# Design review of a minibinder against a Hahella aminotransferase

The target was an aminotransferase from an unclassified Hahella, or possibly one domain of it.

Target sequence: MKLLEFIDRVKKRPGMYLYGDNPLNSLEMMIYGYEVALKNHAIEGDLCNFRAEFNNYLFKALGWSTSRGWSNAIVANTASTEEATEIFFDLVGRFVLLKYGIKSSIYDG

Starting binder sequence: DDEEEEEEEEEEEEEREEERAEILRLLRKRARRRLAAAAAGGGGARGAAVMRALRRYLRRLRRQLAKVRRARARRRRRRLLRQ

This is the structural model for those sequences.
């Protein structure tokens, strides 16, 4: 799944991808743009509903409001933007395991 | 049939409670690490602000985890009392 490979690249080299005052929101928008491209080109076999499903996961598991997206939900519910970024990778790992049964070394603690 | 549906819903809710507890423990573990690092770094006014934010956050996490633990205990007791 190429989306998960991209997220792994971001985790390994955050300085290449995460900029500005709200870096996790920038990542959300990049992933959403990718999802839109998959949908517009009818490409199957990747996570084309990641934003909707991950938003739902955060709401169901934690009760976090995702009305402004998962990035803002994580930032609002952690101590700092730095912690939010670290927690995002942990939460994606758990989400992928629960939703698809996929273990990933990307998210090992 | 209705009993099977109710049992499936209860099992699903129990799984959500377990996931919530696990995530809260993960958040607590990371926050504790950052607090310890901030305390060791001796970081002045900025470090003090970070530590205060982490302490407030840890208190919130403890309350949330306690709530989940109570809900799981109530579910376990109901299961044991069921005939």

All structures and changes in binding described here came from prediction, not from measurement.

1. In the binder's first helix, the substitutions were lysine 29 to arginine and arginine 30 to histidine. Lys29 had no steady partner, whereas Arg30 formed salt bridges with the target's Glu86 and Asp90 and lay against its Ile87. The pair was predicted to destabilize the complex, so the starting design remained the current lead. The variant could not be placed reliably, but histidine, shorter and mostly uncharged, probably suited this acidic patch less well.

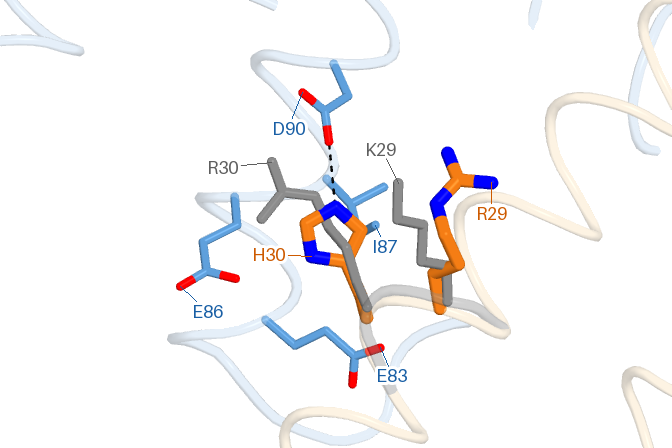
Arginine 30 to histidine and lysine 29 to arginine, with old side chains gray, new ones orange, and target Glu83, Glu86, Ile87 and Asp90 blue. Only one of the repeated predictions is pictured each time, with dashes for its possible hydrogen bonds; a bond that most other predictions lack is treated as absent in the text.

2. This step combined leucine 26 to methionine with lysine 29 to arginine and arginine 30 to histidine. Leu26, a turn from Arg30, also touched target Asp90. The prediction was a less stable complex, and the variant was dropped. Met26 additionally reached target Leu91, while His30 touched Ile87 and hydrogen-bonded to Asp90. Both salt bridges from position 30 disappeared, as did binder Arg34's bridge to Glu86, likely outweighing the added packing.

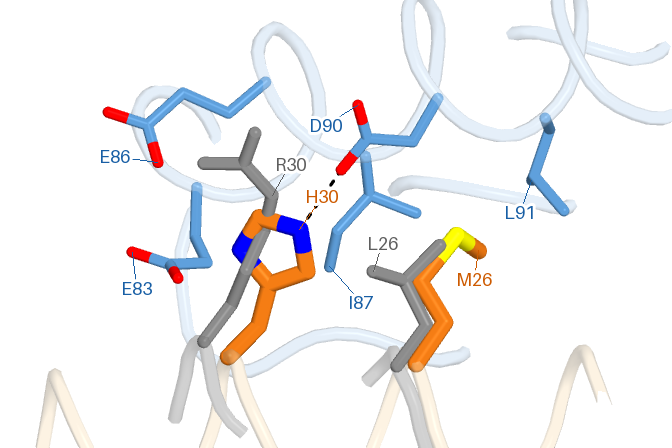
Arginine 30 to histidine and leucine 26 to methionine, with target Glu86, Ile87, Asp90 and Leu91.

3. The second helix received alanine 48 to leucine and alanine 53 to threonine. Ala48 had no lasting target contact, and Ala53 only grazed target Ala79. Predicted stability was essentially unchanged, and neither substitution was kept. Neither new side chain engaged the target steadily, which probably explained the indifference.

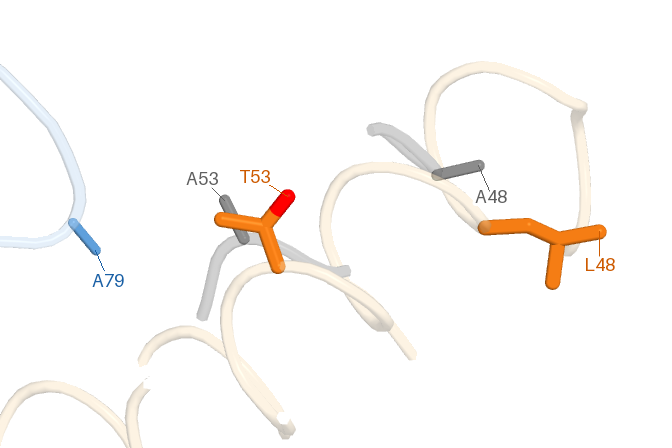
Alanine 53 to threonine and alanine 48 to leucine, with target Ala79.

4. Leucine 27 to methionine and glycine 41 to alanine were made in the first helix. Leu27 rested against target Trp64 and Ile87, while Gly41 had no regular partner. Together they were predicted to stabilize the complex greatly, and this design became the current lead. Met27 touched the same residues, Ala41 made no steady contact, and binder Arg30 gained packing against target Glu86. These contacts hardly explained so large a gain. Flexible methionine may have fitted the hydrophobic patch better, or alanine may have steadied the helix, but neither was tested alone.

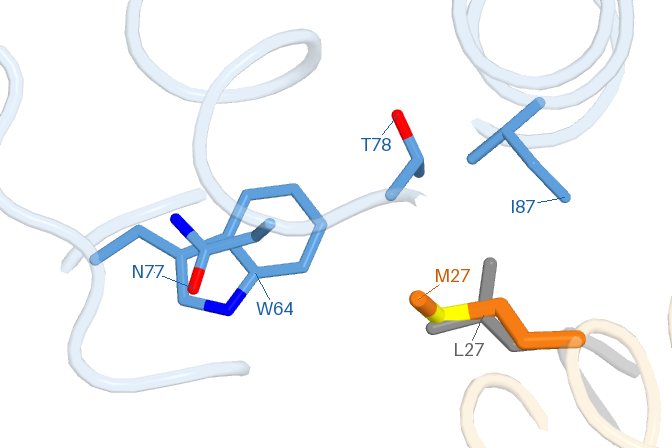
Leucine 27 to methionine, with target Trp64, Asn77, Thr78 and Ile87.

5. Next came arginine 20 to phenylalanine, leucine 26 to asparagine and arginine 30 to phenylalanine. Arg20 hydrogen-bonded to the target backbone at Ala61 and Leu62, Leu26 touched Asp90, and Arg30 paired with Glu86 and Asp90. The set was predicted to destabilize the complex severely and was discarded. No dependable binding geometry emerged, although phenylalanine's inability to supply either arginine's polar interactions was a plausible cause.

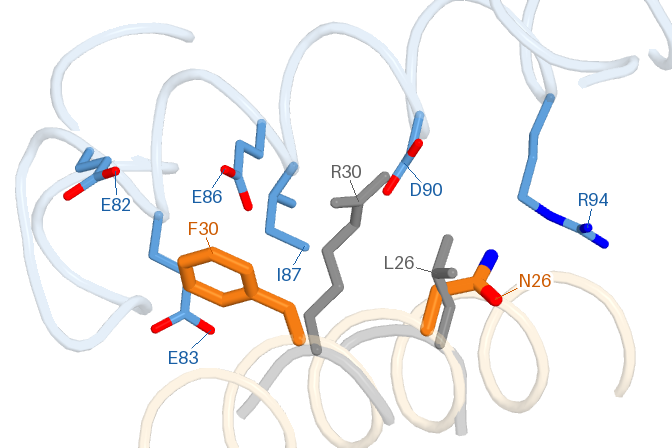
Arginine 30 to phenylalanine and leucine 26 to asparagine, overlaid on the earlier design's pose, with target Glu86, Ile87, Asp90 and Arg94.

6. Leucine 26 to methionine was joined by leucine 81 to arginine and arginine 82 to tryptophan, near the binder's C terminus. Of these, only Leu26 consistently touched the target, at Asp90. The complex was predicted to be about as stable as before, so the current lead stood. Met26 kept that contact and the other two remained unengaged, suggesting that little of importance had shifted, though binder Arg20 lost its packing against target Leu62.

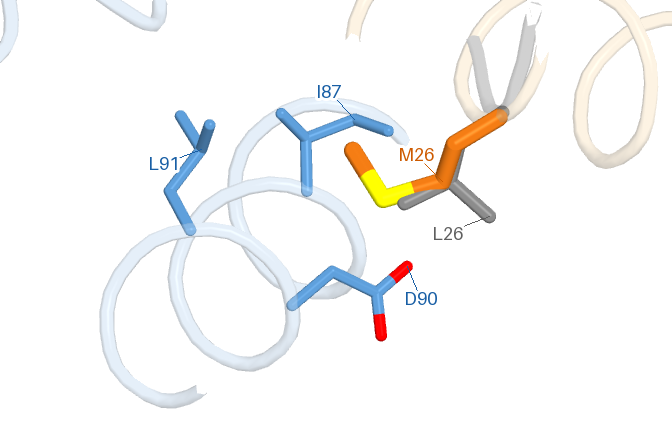
Leucine 26 to methionine, with target Ile87, Asp90 and Leu91.

7. The first helix took glutamate 19 to glutamine, glutamate 22 to tyrosine and arginine 30 to tyrosine. Glu19 had a salt bridge to target Arg94, a hydrogen bond to target Tyr57 and contact with Leu98. Glu22 leaned on Arg94, and Arg30 bridged to Glu86 and Asp90. A large destabilization was predicted, and nothing was retained. The variant's placement was uncertain, but removing complementary charges at both 19 and 30 may have been responsible.

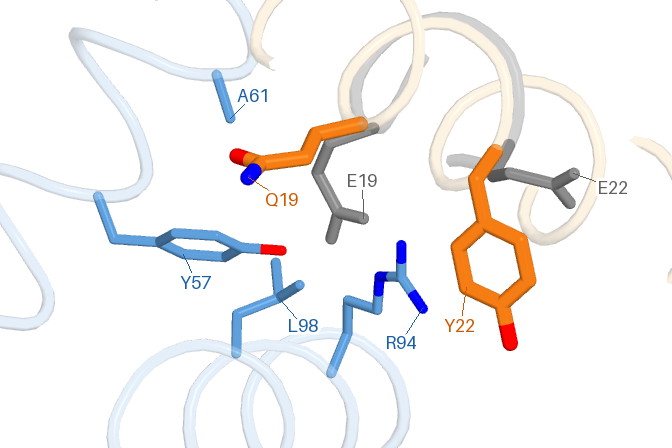
Glutamate 19 to glutamine and glutamate 22 to tyrosine, with target Tyr57, Arg94 and Leu98.

8. This step changed arginine 20 to isoleucine, arginine 34 to asparagine and arginine 60 to asparagine. Arg20 hydrogen-bonded to the target backbone at Ala61 and Leu62, as Arg60 did at Asn77 from the second helix. Arg34 formed salt bridges with target Glu82 and Glu86. The combination was predicted to destabilize the complex strongly and was set aside. Ile20 merely touched Ala61, Asn34 hydrogen-bonded to Glu83 and Glu86, and Asn60 lost contact. The shorter, neutral side chains apparently lacked the necessary reach and charge.

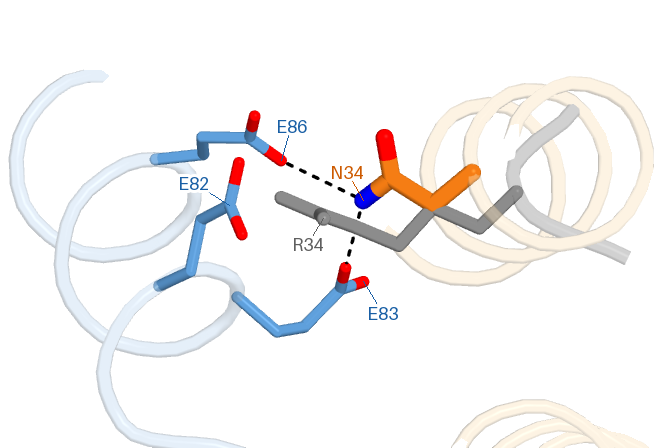
Arginine 34 to asparagine, with target Glu82, Glu83 and Glu86.

9. Glutamate 22 to glutamine accompanied alanine 53 to isoleucine and leucine 54 to glutamine. Glu22 lay against target Arg94; in the second helix, Ala53 had no steady contact and Leu54 brushed target Ala79. The substitutions were predicted to stabilize the complex, and all three entered the current lead. Gln22 still met Arg94, Ile53 grazed Ala79, and Gln54 lightly touched Ala79 and Glu83. These small differences neither explained the gain nor singled out a substitution.

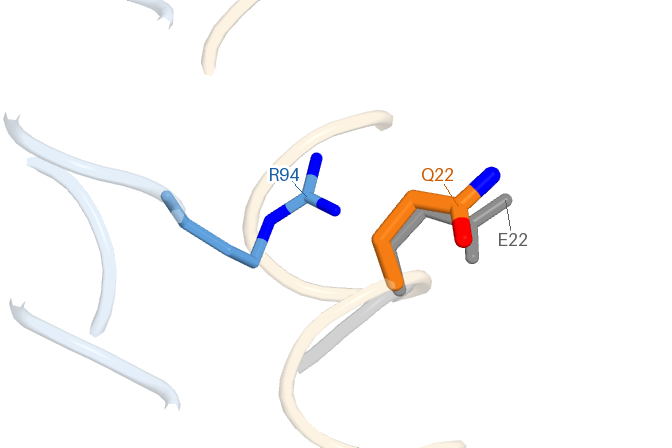
Glutamate 22 to glutamine, with target Arg94.

10. Glutamate 19 to leucine was paired with leucine 26 to phenylalanine. Glu19 engaged target Tyr57, Arg94 and Leu98, while Leu26 now only skimmed Asp90 and Arg94. The complex was predicted to be far less stable, and the current lead was unchanged. Leu19 retained only packing against Tyr57, and Phe26 settled against target Ile87 and Asp90. Losing the salt bridge to Arg94, along with binder Arg30's bridge to Asp90, probably cost more than the ring contributed.

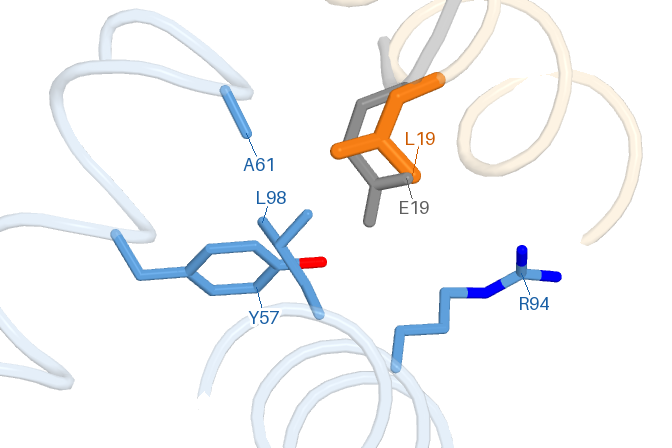
Glutamate 19 to leucine, with target Tyr57, Ala61, Arg94 and Leu98.

11. The substitutions were glutamate 19 to methionine, lysine 29 to glutamine and arginine 30 to histidine. Glu19 paired with target Arg94 and Arg30 with Glu86 and Asp90, while Lys29 had no steady partner. Modelling predicted a sharp destabilization, and the variant was not kept. Met19 lay against target Tyr57, Ala61 and Leu98, Gln29 stayed unengaged, and His30 touched Ile87 and hydrogen-bonded to Asp90. These contacts seemed a poor exchange for the salt bridges at both sites.

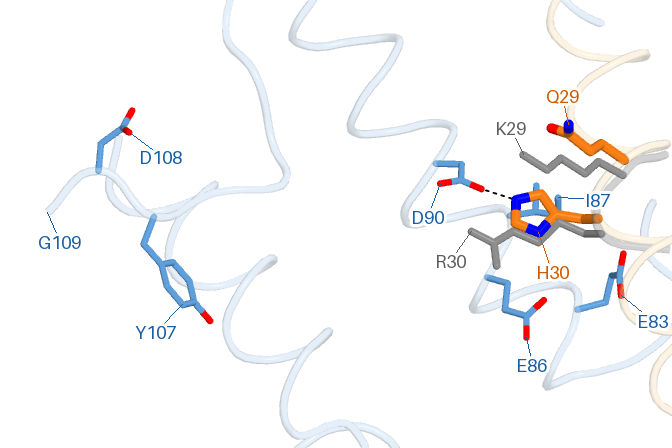
Arginine 30 to histidine and lysine 29 to glutamine, with target Glu83, Glu86, Ile87 and Asp90.

12. Glutamate 19 to glutamine, arginine 20 to valine and tyrosine 57 to isoleucine altered both helices. Glu19 bonded to target Tyr57 and Arg94, and Arg20 to the Ala61 backbone. The binder's own Tyr57 covered target Thr78, Ala79 and Glu83. The trio was predicted to destabilize the complex greatly and was dropped. New contacts could not be assigned with confidence; lost polar bonds and lost aromatic packing could both have contributed.

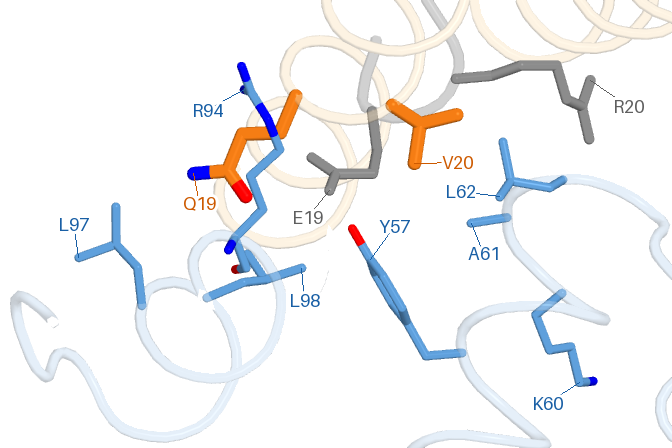
Glutamate 19 to glutamine and arginine 20 to valine, with target Tyr57, Ala61, Arg94 and Leu98.

13. The second helix received tyrosine 57 to aspartate and arginine 60 to glutamate. Binder Tyr57 rested on target Thr78, Ala79 and Glu83, and Arg60 hydrogen-bonded to the Asn77 backbone. A much less stable complex was predicted, leaving the current lead in place. Asp57 scarcely reached Ala79, Glu60 had no steady partner, and binder Arg34 lost its bridge to target Glu86. Charged glutamate cannot donate arginine's hydrogen bond, and the nearby acidic surface may have repelled both new side chains.

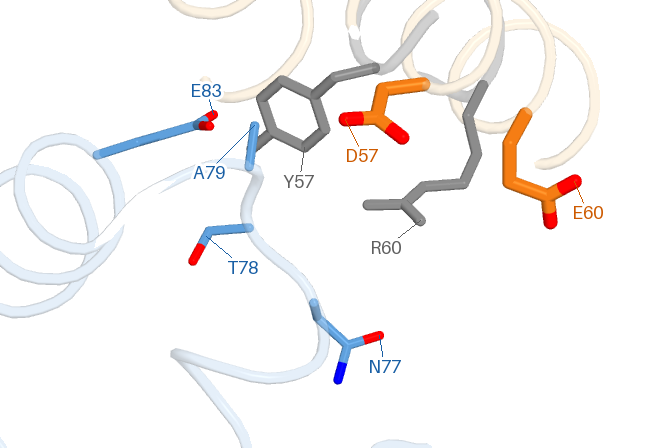
Tyrosine 57 to aspartate and arginine 60 to glutamate, with target Asn77, Thr78, Ala79 and Glu83.

14. Arginine 16 to phenylalanine came with leucine 26 to methionine. In the first helix, Arg16 lay alongside target Lys60, and Leu26 brushed Asp90 and Arg94. No appreciable change in stability was predicted, and neither was adopted. Phe16 touched target Lys60, Ala61 and Leu98, Met26 met Ile87 and Asp90, and binder Glu12 gained a salt bridge to Lys60. The contacts did not reveal why these additions brought no benefit.

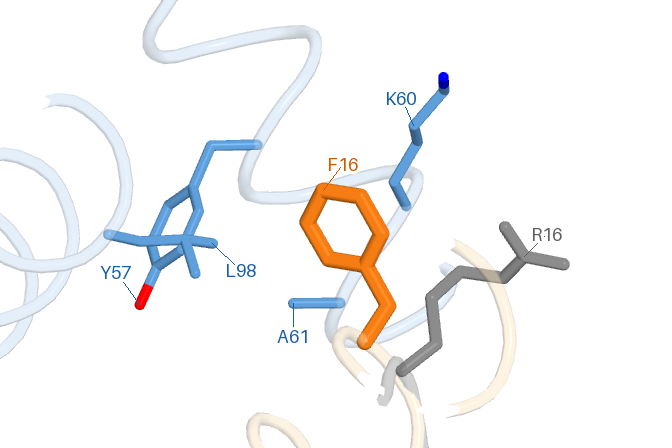
Arginine 16 to phenylalanine, with target Tyr57, Lys60, Ala61 and Leu98.

15. This step made glutamate 19 to leucine and arginine 34 to alanine. Glu19 bonded to target Tyr57 and Arg94, while Arg34 formed salt bridges with Glu82, Glu83 and Glu86. The pair was predicted to destabilize the complex heavily and was discarded. The model gave no trustworthy arrangement, plausibly because charge pairing had been removed near both ends of the interface.

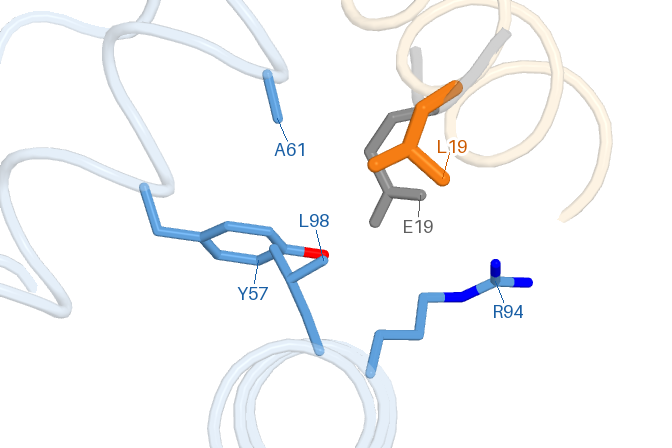
Glutamate 19 to leucine, shown with target Tyr57, Arg94 and Leu98.

16. Methionine 27 to isoleucine was combined with arginine 30 to histidine. Met27 sat against target Trp64 and Ile87, and Arg30 touched Ile87 while bridging to Glu86 and Asp90. The predicted destabilization was large, so the current lead remained. Ile27 kept methionine's partners, and His30 again touched Ile87 and hydrogen-bonded to Asp90. The missing salt bridges were a likely cause, though branched isoleucine may also have fitted less well.

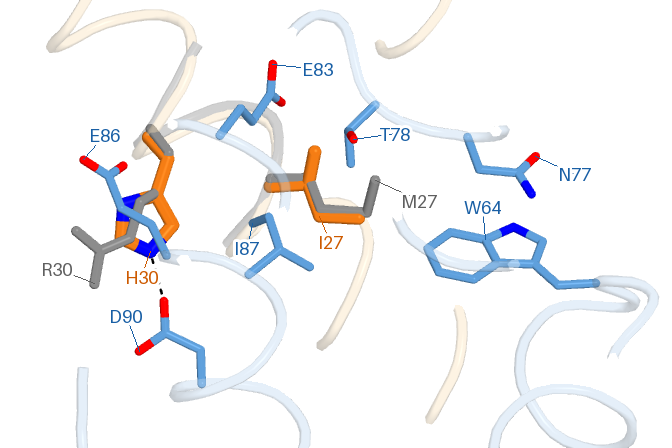
Arginine 30 to histidine and methionine 27 to isoleucine, with target Trp64, Glu86, Ile87 and Asp90.

17. The binder took glutamate 19 to phenylalanine and tyrosine 57 to glycine. Glu19 engaged target Tyr57, Arg94 and Leu98, and binder Tyr57 covered target Thr78, Ala79 and Glu83. These substitutions were predicted to destabilize the complex severely and were not kept. No reliable placement was found. Phenylalanine presumably forfeited the polar bonds, while glycine removed a packing surface and may have loosened the second helix.

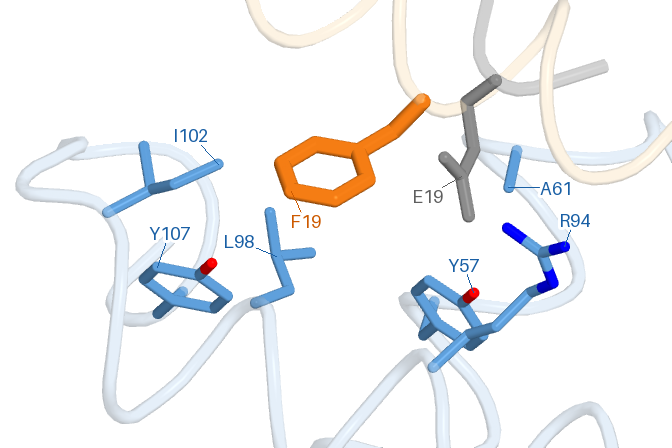
Glutamate 19 to phenylalanine, with target Tyr57, Ala61, Arg94 and Leu98.

The best design came from step 9. It carried glutamate 22 to glutamine, leucine 27 to methionine, glycine 41 to alanine, alanine 53 to isoleucine and leucine 54 to glutamine. Its interface was modelled with confidence, and its complex was predicted to be far more stable than the starting one.

Final binder sequence: DDEEEEEEEEEEEEEREEERAQILRLMRKRARRRLAAAAAAGGGARGAAVMRIQRRYLRRLRRQLAKVRRARARRRRRRLLRQ

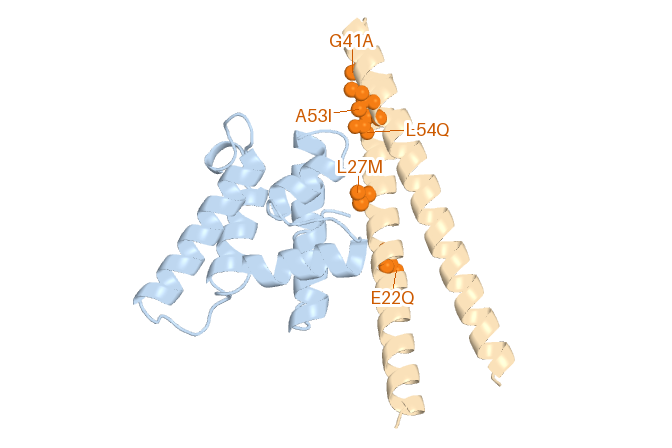
The whole final complex, with the target pale blue, the binder pale orange and side chains that differ from the start as orange spheres.

The predictions favored a first helix with a hydrophobic center flanked by complementary charges. In the center, binder Ile23, which was never varied, met target Leu62 and Leu91, and Met27 met Trp64 and Ile87. Methionine 27 was favored jointly with alanine 41. On one side, the preference was for glutamate at 19, facing target Tyr57 and Arg94, and arginine at 20, reaching the Ala61 backbone. On the other, it was for long, positive side chains at 30 and 34, facing target Glu82, Glu83, Glu86 and Asp90. From the second helix, an aromatic residue at 57 and arginine at 60 suited the target loop from Asn77 to Ala79.

The predictions disfavored every variant that neutralized 19, 30 or 34, including those with histidine at 30, and every one that replaced binder Arg20, Tyr57 or Arg60. Because substitutions came in groups, each position's importance remained an inference. Extra packing at 16 or 26 brought no predicted gain and did not make up for lost salt bridges.